The target was a PaaI family thioesterase from Pseudomonadota: MEYRAPDLTEQENFFGIEVPFMRLIGLRPCRIGSDECVTFLPIRHDLINSQGNMHGGTLLSVLDFTMSAAARSHEPYCFSVATINLNTQFLEYARKDITIVGKCIKRGKSISFCEGAVKTEGGRIIATATGVFKLFALPKSGV

The starting binder was this nanobody: DVQLQASGGGSVQAGGSLRLSCVASQNIEHIYRMGWYRQVPGSQRERVALIEFRRTKYAGSVEGRFTISRDNAKNSIYLQMNNLKPEDSAVYYCRAAYGGGYWGQGTQVTVSS

Folding the sequences together gives this model.
């Protein structure tokens, strides 16, 4: 069996999977491979907290996705990922577009250890994270 | 930011072929999505072909006639266009999907009947 390319209509996938919550947030997949993943998030009003800063929940969500994508970066179409643990340090407020970098530090048979960071334009670090992820091999079709 | 330069356009008779090239300013190996778009004056840009990681996708109007490919060593993607039709006449653009939505200069393709 083989994967079929989706239609060229305006449907974003997220490194080979459909993730409605990332679509709602507006996350953009940028780079994936060699145990790394990079995503980008334009700031929007719906993503801020009451103080006008990027919501901590938004930061957690995009770190979770980007690090989990790094965990499957060797074969993005072949795995789904479940988060076991995610620990985040919120270091700075963000009021601008952000870039998220995830890195798989160690990949075992089914458990991967990743690090992540959120940066603003110019490289200022907004948040850092560590996480543990479980990979599940996907069948070639029907999942 | 990745800057892209499209080239290889020109004039050709219907049924002919052209190969478009798009050279990137930096390494494309890990860019998730790259593609070709086209625009006829007065219309919105239309997606023609995409390459996502190792998969290709095509607009229905070009499927079977156009082939997108990637050469990471040359930091380039290509669009091989065969059996060209007058309705393929447009300015063709290439794009990498990342933050900012940068468009390179287009290359004109003109197909005479």
């Amino acid at each position: 069996m083989e994967y079929r390319a989706p239609d060229l209509t305006e449907q974003e996938n997220f490194f080979g999977i459909e993730v409605p919550f990332m679509r709602l947030i507006g996350l953009r997949p940028c780079r994936i491979g060699s145990d790394e993943c990079v995503t980008f998030l334009p700031i929007r009003h719906d993503l801020i907290n009451s103080q006008g800063n990027m919501h901590g929940g938004t930061l957690l969500s995009v770190l979770d996705f980007t690090m989990s994508a790094a965990a499957r970066s060797h074969e993005p179409y072949c795995f789904s990922v479940a988060t076991i643990n995610l620990n985040t340090q919120f270091l700075e407020y963000a009021r601008k577009d952000i870039t998220i970098v995830g890195k798989c530090i160690k990949r075992g048979k089914s458990i991967s250890f990743c690090e992540g960071a959120v940066k603003t334009e110019g490289g200022r670090i907004i948040a850092t994270a560590t996480g543990v992820f479980k990979l599940f091999a996907l069948p070639k079709s029907g999942v | 930011d990745v800057q892209l330069q499209a080239s290889g356009g020109g004039s050709v008779q219907a049924g002919g072929s052209l190969r478009l090239s798009c050279v990137a300013s930096q390494n494309i190996e890990h860019i998730y999505r790259m593609g070709w778009y086209r625009q006829v004056p007065g219309s919105q840009r239309e997606r023609v072909a995409l390459i996502e990681f190792r998969r290709t996708k095509y607009a229905g109007s070009v499927e079977g006639r156009f082939t997108i490919s990637r050469d990471n060593a040359k930091n380039s993607i290509y669009l091989q266009m065969n059996n060209l039709k007058p309705e393929d006449s447009a300015v063709y653009y290439c794009r990498a999907a990342y933050g900012g939505g940068y468009w390179g200069q287009g290359t004109q393709v003109t197909v005479s009947s």

The site combined target strand residues Arg28 to Gly33 and Phe40 with loop residues including Glu10, Glu12, Asn13, Phe15, Pro76 and Tyr77. The nanobody's CDR1 made backbone hydrogen bonds along the strand, CDR2 lay against target Tyr77, and CDR3 reached target Cys30. Residues are numbered sequentially along each chain, not by an antibody scheme.

All structures and binding effects described here were predicted by computer, and none was measured. Each candidate carried one substitution and was compared with the baseline, the best design up to that point.

Changing binder Ile31 to Asn, in CDR1, sent computed binding sharply down. The isoleucine had only grazed target Cys30 and Arg31, yet the asparagine variant could not be placed reliably on the target. Such light contact does not explain the loss, so Ile31 may have mattered more for the shape of its own loop.

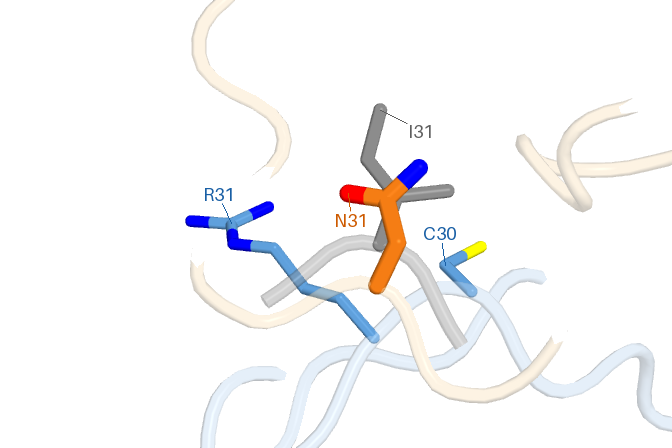
Binder Ile31 to Asn beside target Cys30 and Arg31, with the old side chain in gray, the new one in orange and target residues in blue. Throughout, dashed lines are the polar contacts of just the one model drawn; some don't hold up in repeat predictions, and the text doesn't count them.

With Tyr98 to Leu in CDR3, computed binding went up by a large margin. Both side chains rested against target Cys30, but with leucine the nanobody shifted, and the backbone of binder Gly99 gained a hydrogen bond to target Arg28. The smaller hydrophobic group plausibly kept the useful packing while letting the loop settle against the strand. This candidate became the baseline.

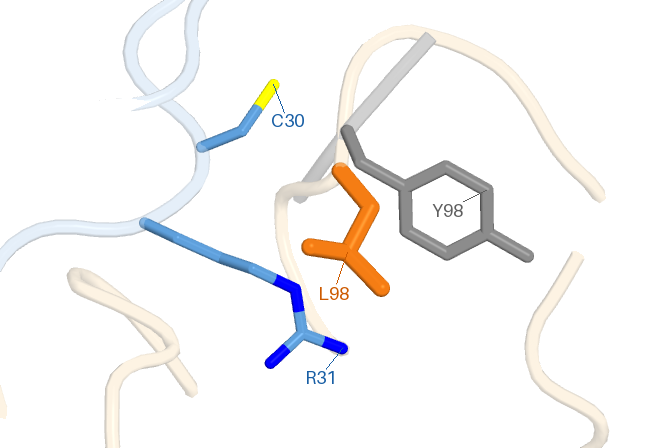
Binder Tyr98 to Leu, with target Cys30 and Arg31.

Arg95 to Asp, also in CDR3, brought computed binding down steeply. Arginine had merely brushed target Asp7, whereas aspartate packed against target Arg4 and formed a salt bridge with it. The pose moved, adding contacts from binder Arg47 to target Glu10 and from binder Tyr102 to target Met1. However, binder Tyr32 and Glu52 lost their hydrogen bonds to target Tyr77, and Tyr32 came off target Ile32. The charge reversal seems to have traded central contacts for less useful ones.

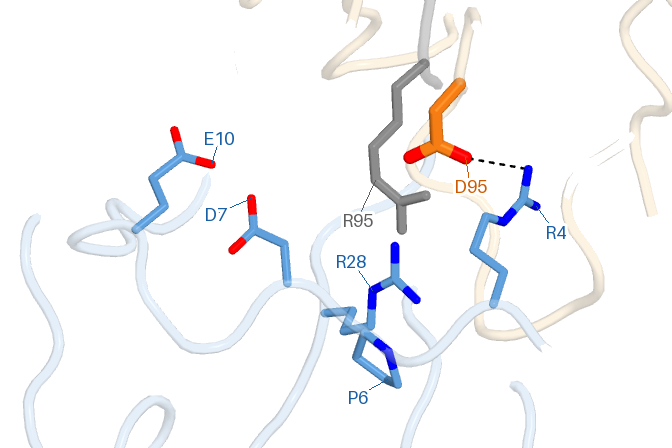
Binder Arg95 to Asp among target Arg4, Pro6, Asp7, Glu10 and Arg28.

When CDR3 Tyr102 was changed to Gln, computed binding went down. Neither residue held a lasting contact with the target, although binder Tyr32 lost its hydrogen bond to target Tyr77. The effect was presumably indirect, perhaps through support that the aromatic ring gave to CDR3.

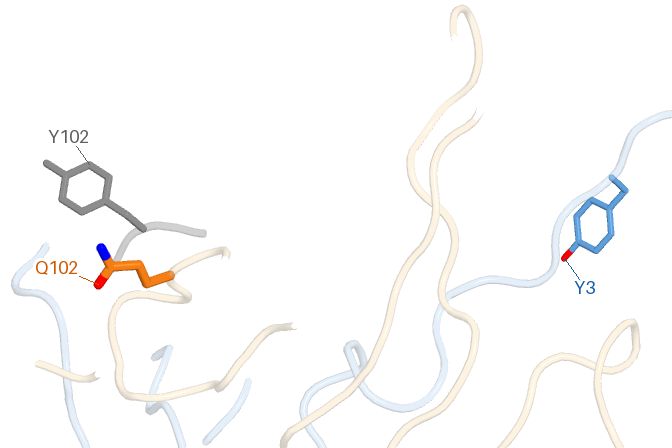
Binder Tyr102 to Gln, with target Tyr3.

Substituting Arg95 to Thr lowered computed binding. The short, neutral side chain gave up the faint contact with target Asp7 and found no stable partner. In the shifted pose, binder Phe53 gained packing against target Ile32, so the contacts offer no clear reason for the decline.

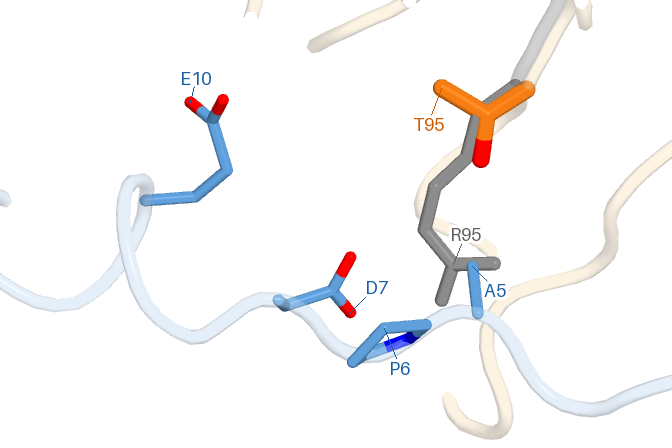
Binder Arg95 to Thr near target Ala5, Pro6, Asp7 and Glu10.

In CDR1, Asn27 to Trp took computed binding down. Old and new residues alike only skimmed target Arg31, though the nanobody moved. A large aromatic ring generally pays off when it has a surface to bury itself against, and this one apparently found none.

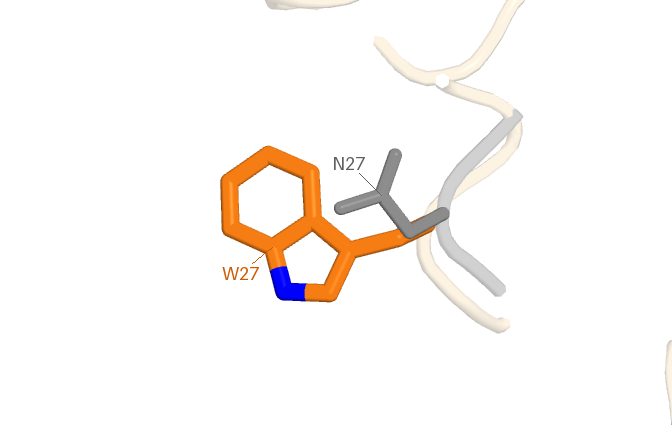
Binder Asn27 to Trp, with no target residue close enough to be drawn.

Glu52 to Gln removed a charge from CDR2, and computed binding fell. The backbone hydrogen bond to target Tyr77 survived, but the hydrogen bond to target Asn13 did not, and binder Tyr32 slipped off target Ile32 as the pose changed. Glutamine is nearly the same size as glutamate, which suggests that the carboxylate, a stronger hydrogen bond acceptor, was the better partner for the target's asparagine.

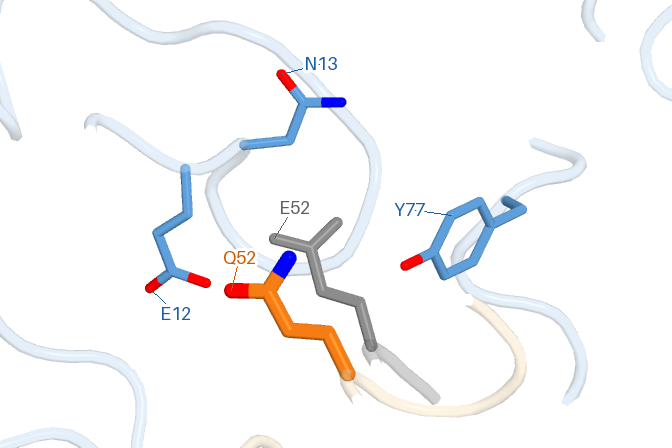
Binder Glu52 to Gln, with target Glu12, Asn13 and Tyr77.

After Arg54 to Pro in the same loop, computed binding dropped a long way. Arginine had formed a salt bridge with target Glu75, while proline made no persistent contact. The backbone of binder Phe53 gained a hydrogen bond to target Tyr77, but binder Tyr32 lost its hold on target Ile32 and Tyr77, and binder Glu52 lost its bond to target Asn13. Proline restricts the backbone, so it may have distorted CDR2 as well as removing the charge.

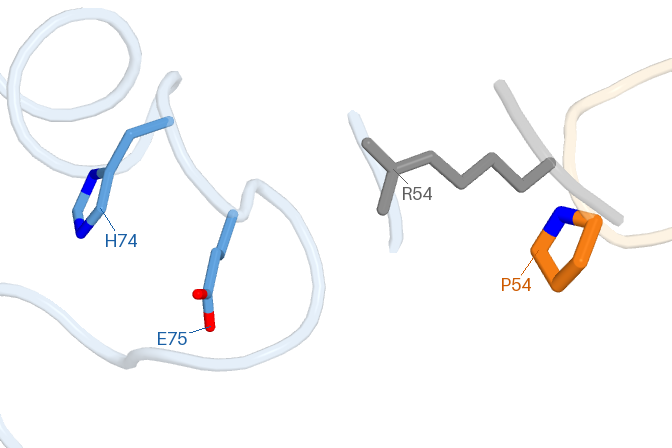
Binder Arg54 to Pro beside target His74 and Glu75.

Next door, Arg55 to Asp drove computed binding far down. The long arginine had lain against target Tyr77, and aspartate replaced that packing with a hydrogen bond. Binder Tyr32 also parted from target Ile32, and binder Glu52 no longer bonded to target Asn13. A short carboxylate probably could not cover the tyrosine ring as arginine had, and it may have repelled the nearby Glu52.

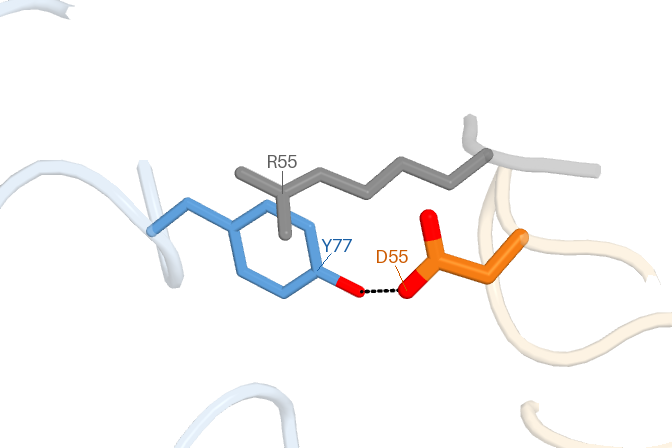
Binder Arg55 to Asp, with target Tyr77.

Back in CDR3, Arg95 to Pro caused a large fall in computed binding. No dependable pose emerged for this candidate. Losing a marginal contact with target Asp7 seems too little to account for that. More likely, proline, which has no backbone NH to donate, disturbed the structure at the base of the loop.

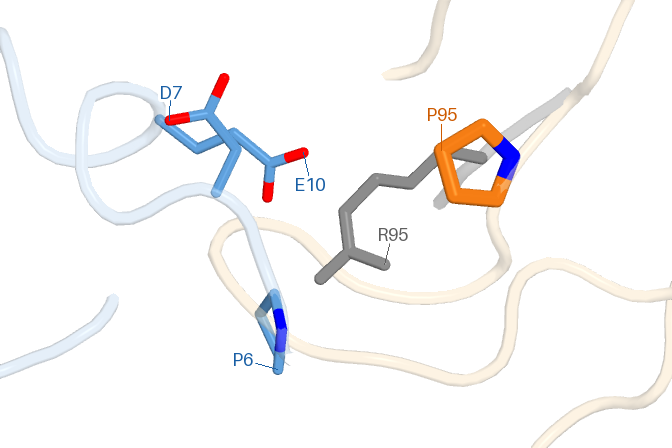
Binder Arg95 to Pro, laid onto the baseline's pose, with target Pro6, Asp7 and Glu10.

The candidate carrying Gly99 to Thr showed much lower computed binding. This CDR3 glycine had supplied the backbone hydrogen bond to target Arg28, and with threonine the complex had no trustworthy arrangement. A branched side chain may have crowded that close approach, or ruled out a backbone conformation open to glycine.

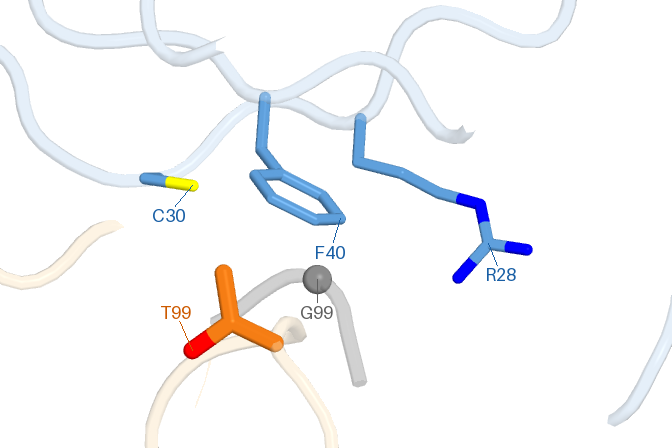
Binder Gly99 to Thr near target Arg28, Cys30 and Phe40.

Ile31 to Phe put an aromatic ring into CDR1, and computed binding went down heavily. In place of isoleucine's glancing contact with target Cys30 and Arg31, there was again no convincing pose. With a polar and a larger hydrophobic replacement faring alike, the position appeared to need isoleucine's particular shape, beyond hydrophobicity alone.

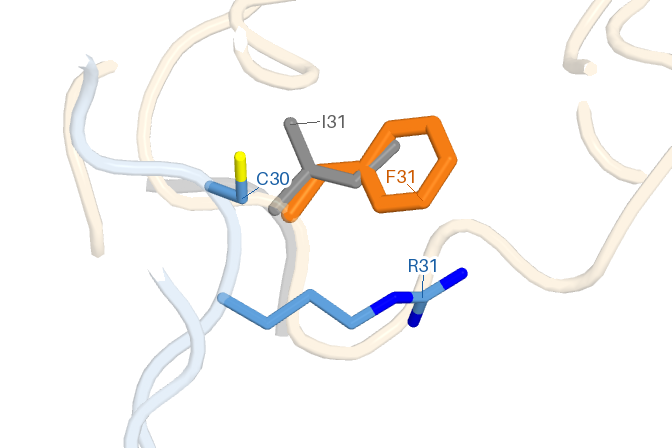
Binder Ile31 to Phe, with target Cys30 and Arg31.

Arg95 to His left computed binding about where it was, and the baseline was kept. Histidine lost the slight touch on target Asp7 and made no steady contact, while a shift brought binder Phe53 against target Ile32. Arginine was evidently not essential here. Threonine had produced the same contact changes with a poorer result, so the difference may have lain within the nanobody itself.

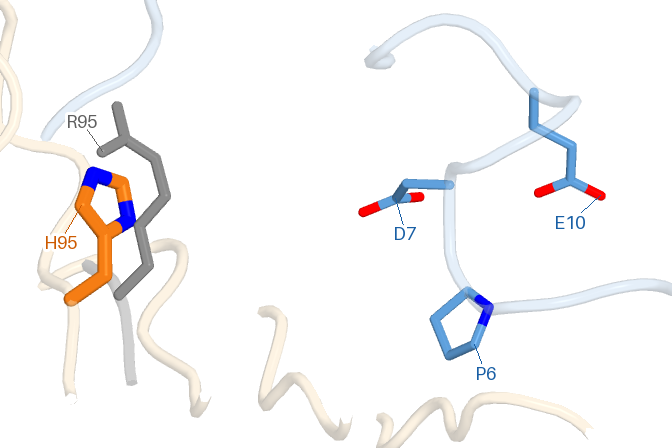
Binder Arg95 to His near target Pro6, Asp7 and Glu10.

With Gly100 to Glu in CDR3, computed binding plunged. Glycine had sat at the edge of contact with target Arg28 and Phe40, and the variant could not be positioned with any certainty. An acid near an arginine might look attractive, but this stretch of the loop probably lacked either the room or the backbone geometry for it.

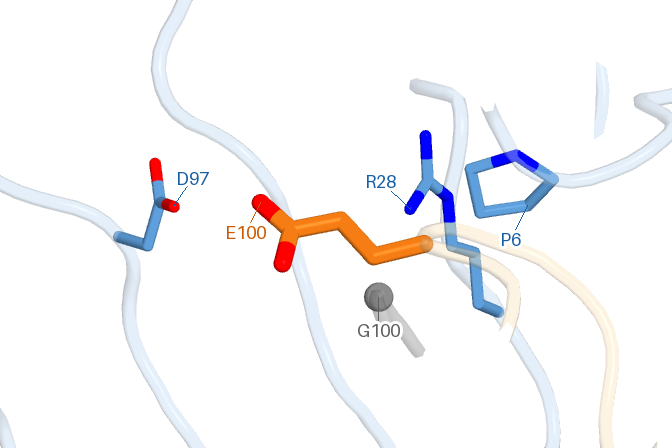
Binder Gly100 to Glu, laid onto the baseline's pose, with target Pro6, Arg28 and Asp97.

Reversing a CDR2 charge with Glu52 to Lys pushed computed binding down sharply. Lysine kept the backbone hydrogen bond to target Tyr77 and formed a salt bridge with target Glu12, but the pose shifted and the hydrogen bond to target Asn13 disappeared. Both replacements at this position lost that bond, which suggests it was worth more than the new charge pair.

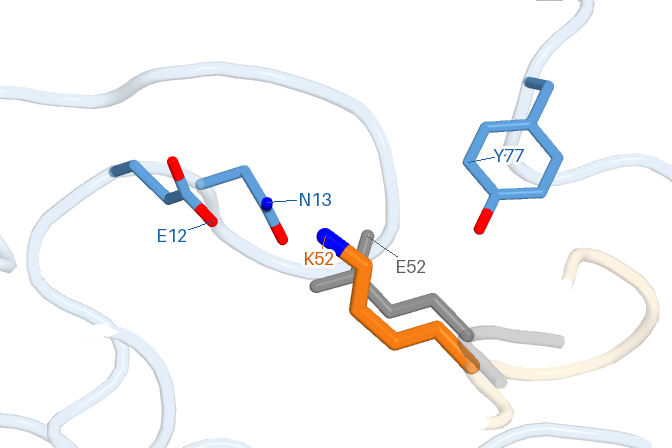
Binder Glu52 to Lys, with target Glu12, Asn13 and Tyr77.

His30 to Thr in CDR1 raised computed binding. Threonine preserved the backbone pairing with target Ile32 and the packing against target Ile32 and Gly33. As the pose adjusted, it exchanged histidine's hydrogen bond to target Ser34 for a hydrogen bond and packing with target Arg31. Threonine favors an extended backbone and holds its hydroxyl close to the main chain, which may have suited a position alongside a strand. The substitution joined Leu98 in the baseline.

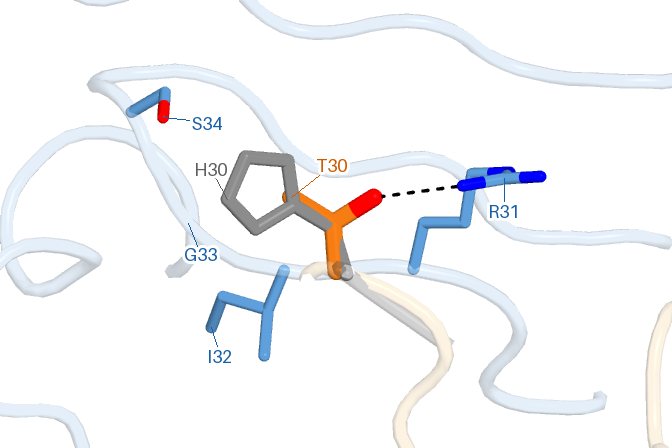
Binder His30 to Thr along target Arg31, Ile32, Gly33 and Ser34.

On changing Phe53 to Leu in CDR2, computed binding went up. Phenylalanine had packed against target Pro76 and Tyr77, and leucine kept both while also reaching target Ile32. The accompanying shift cost binder Thr30 its packing with target Arg31, and binder Arg54 its salt bridge with target Glu75. The branched aliphatic side chain perhaps fitted this hydrophobic patch well enough to outweigh those losses, and it was retained.

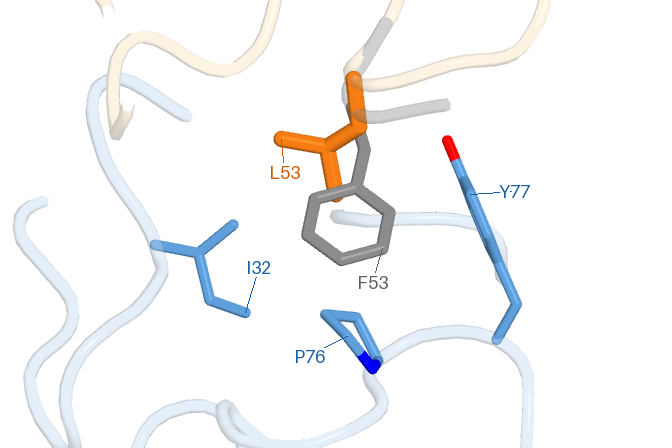
Binder Phe53 to Leu, with target Ile32, Pro76 and Tyr77.

The best design overall combined Tyr98 to Leu, His30 to Thr and Phe53 to Leu. Its computed binding was far above that of the starting nanobody, and its interface was predicted with confidence.

Its sequence was: DVQLQASGGGSVQAGGSLRLSCVASQNIETIYRMGWYRQVPGSQRERVALIELRRTKYAGSVEGRFTISRDNAKNSIYLQMNNLKPEDSAVYYCRAALGGGYWGQGTQVTVSS

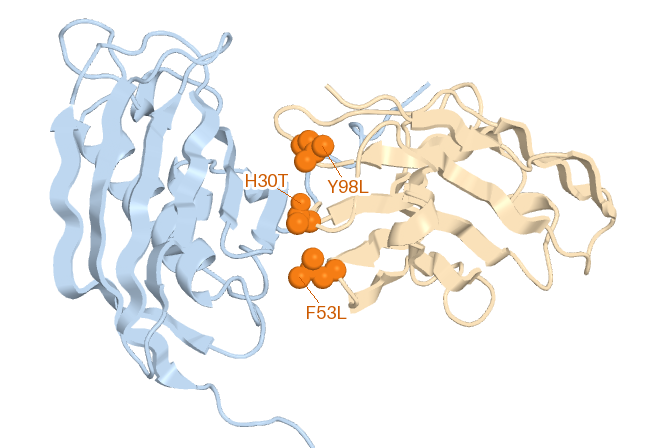
The whole final complex, with the target in pale blue, the binder in pale orange and the side chains that differ from the start as orange spheres.

For this target, the predictions favored compact side chains against the strand and the hydrophobic patch beside it: binder Thr30 along target Arg31 to Gly33, binder Leu98 on target Cys30, and binder Leu53 among target Ile32, Pro76 and Tyr77. In CDR2 they also favored glutamate at 52 to bond with target Asn13, and a long arginine at 55 to cover target Tyr77. Binder Tyr32 linked the target's strand and loops, binder Gln26 and Asn27 bonded to target Arg31, and binder Arg33 and Arg47 paired with target Glu12 and Glu10, though of these only Asn27 was ever varied.

The predictions also favored keeping binder Ile31, Gly99, Gly100 and Tyr102, with arginine or histidine at 95, despite their having little or no side-chain contact with the target. They weighed against proline at 54 or 95, tryptophan at 27, and charge reversals at 52, 55 or 95, even where the reversal created a new salt bridge or hydrogen bond.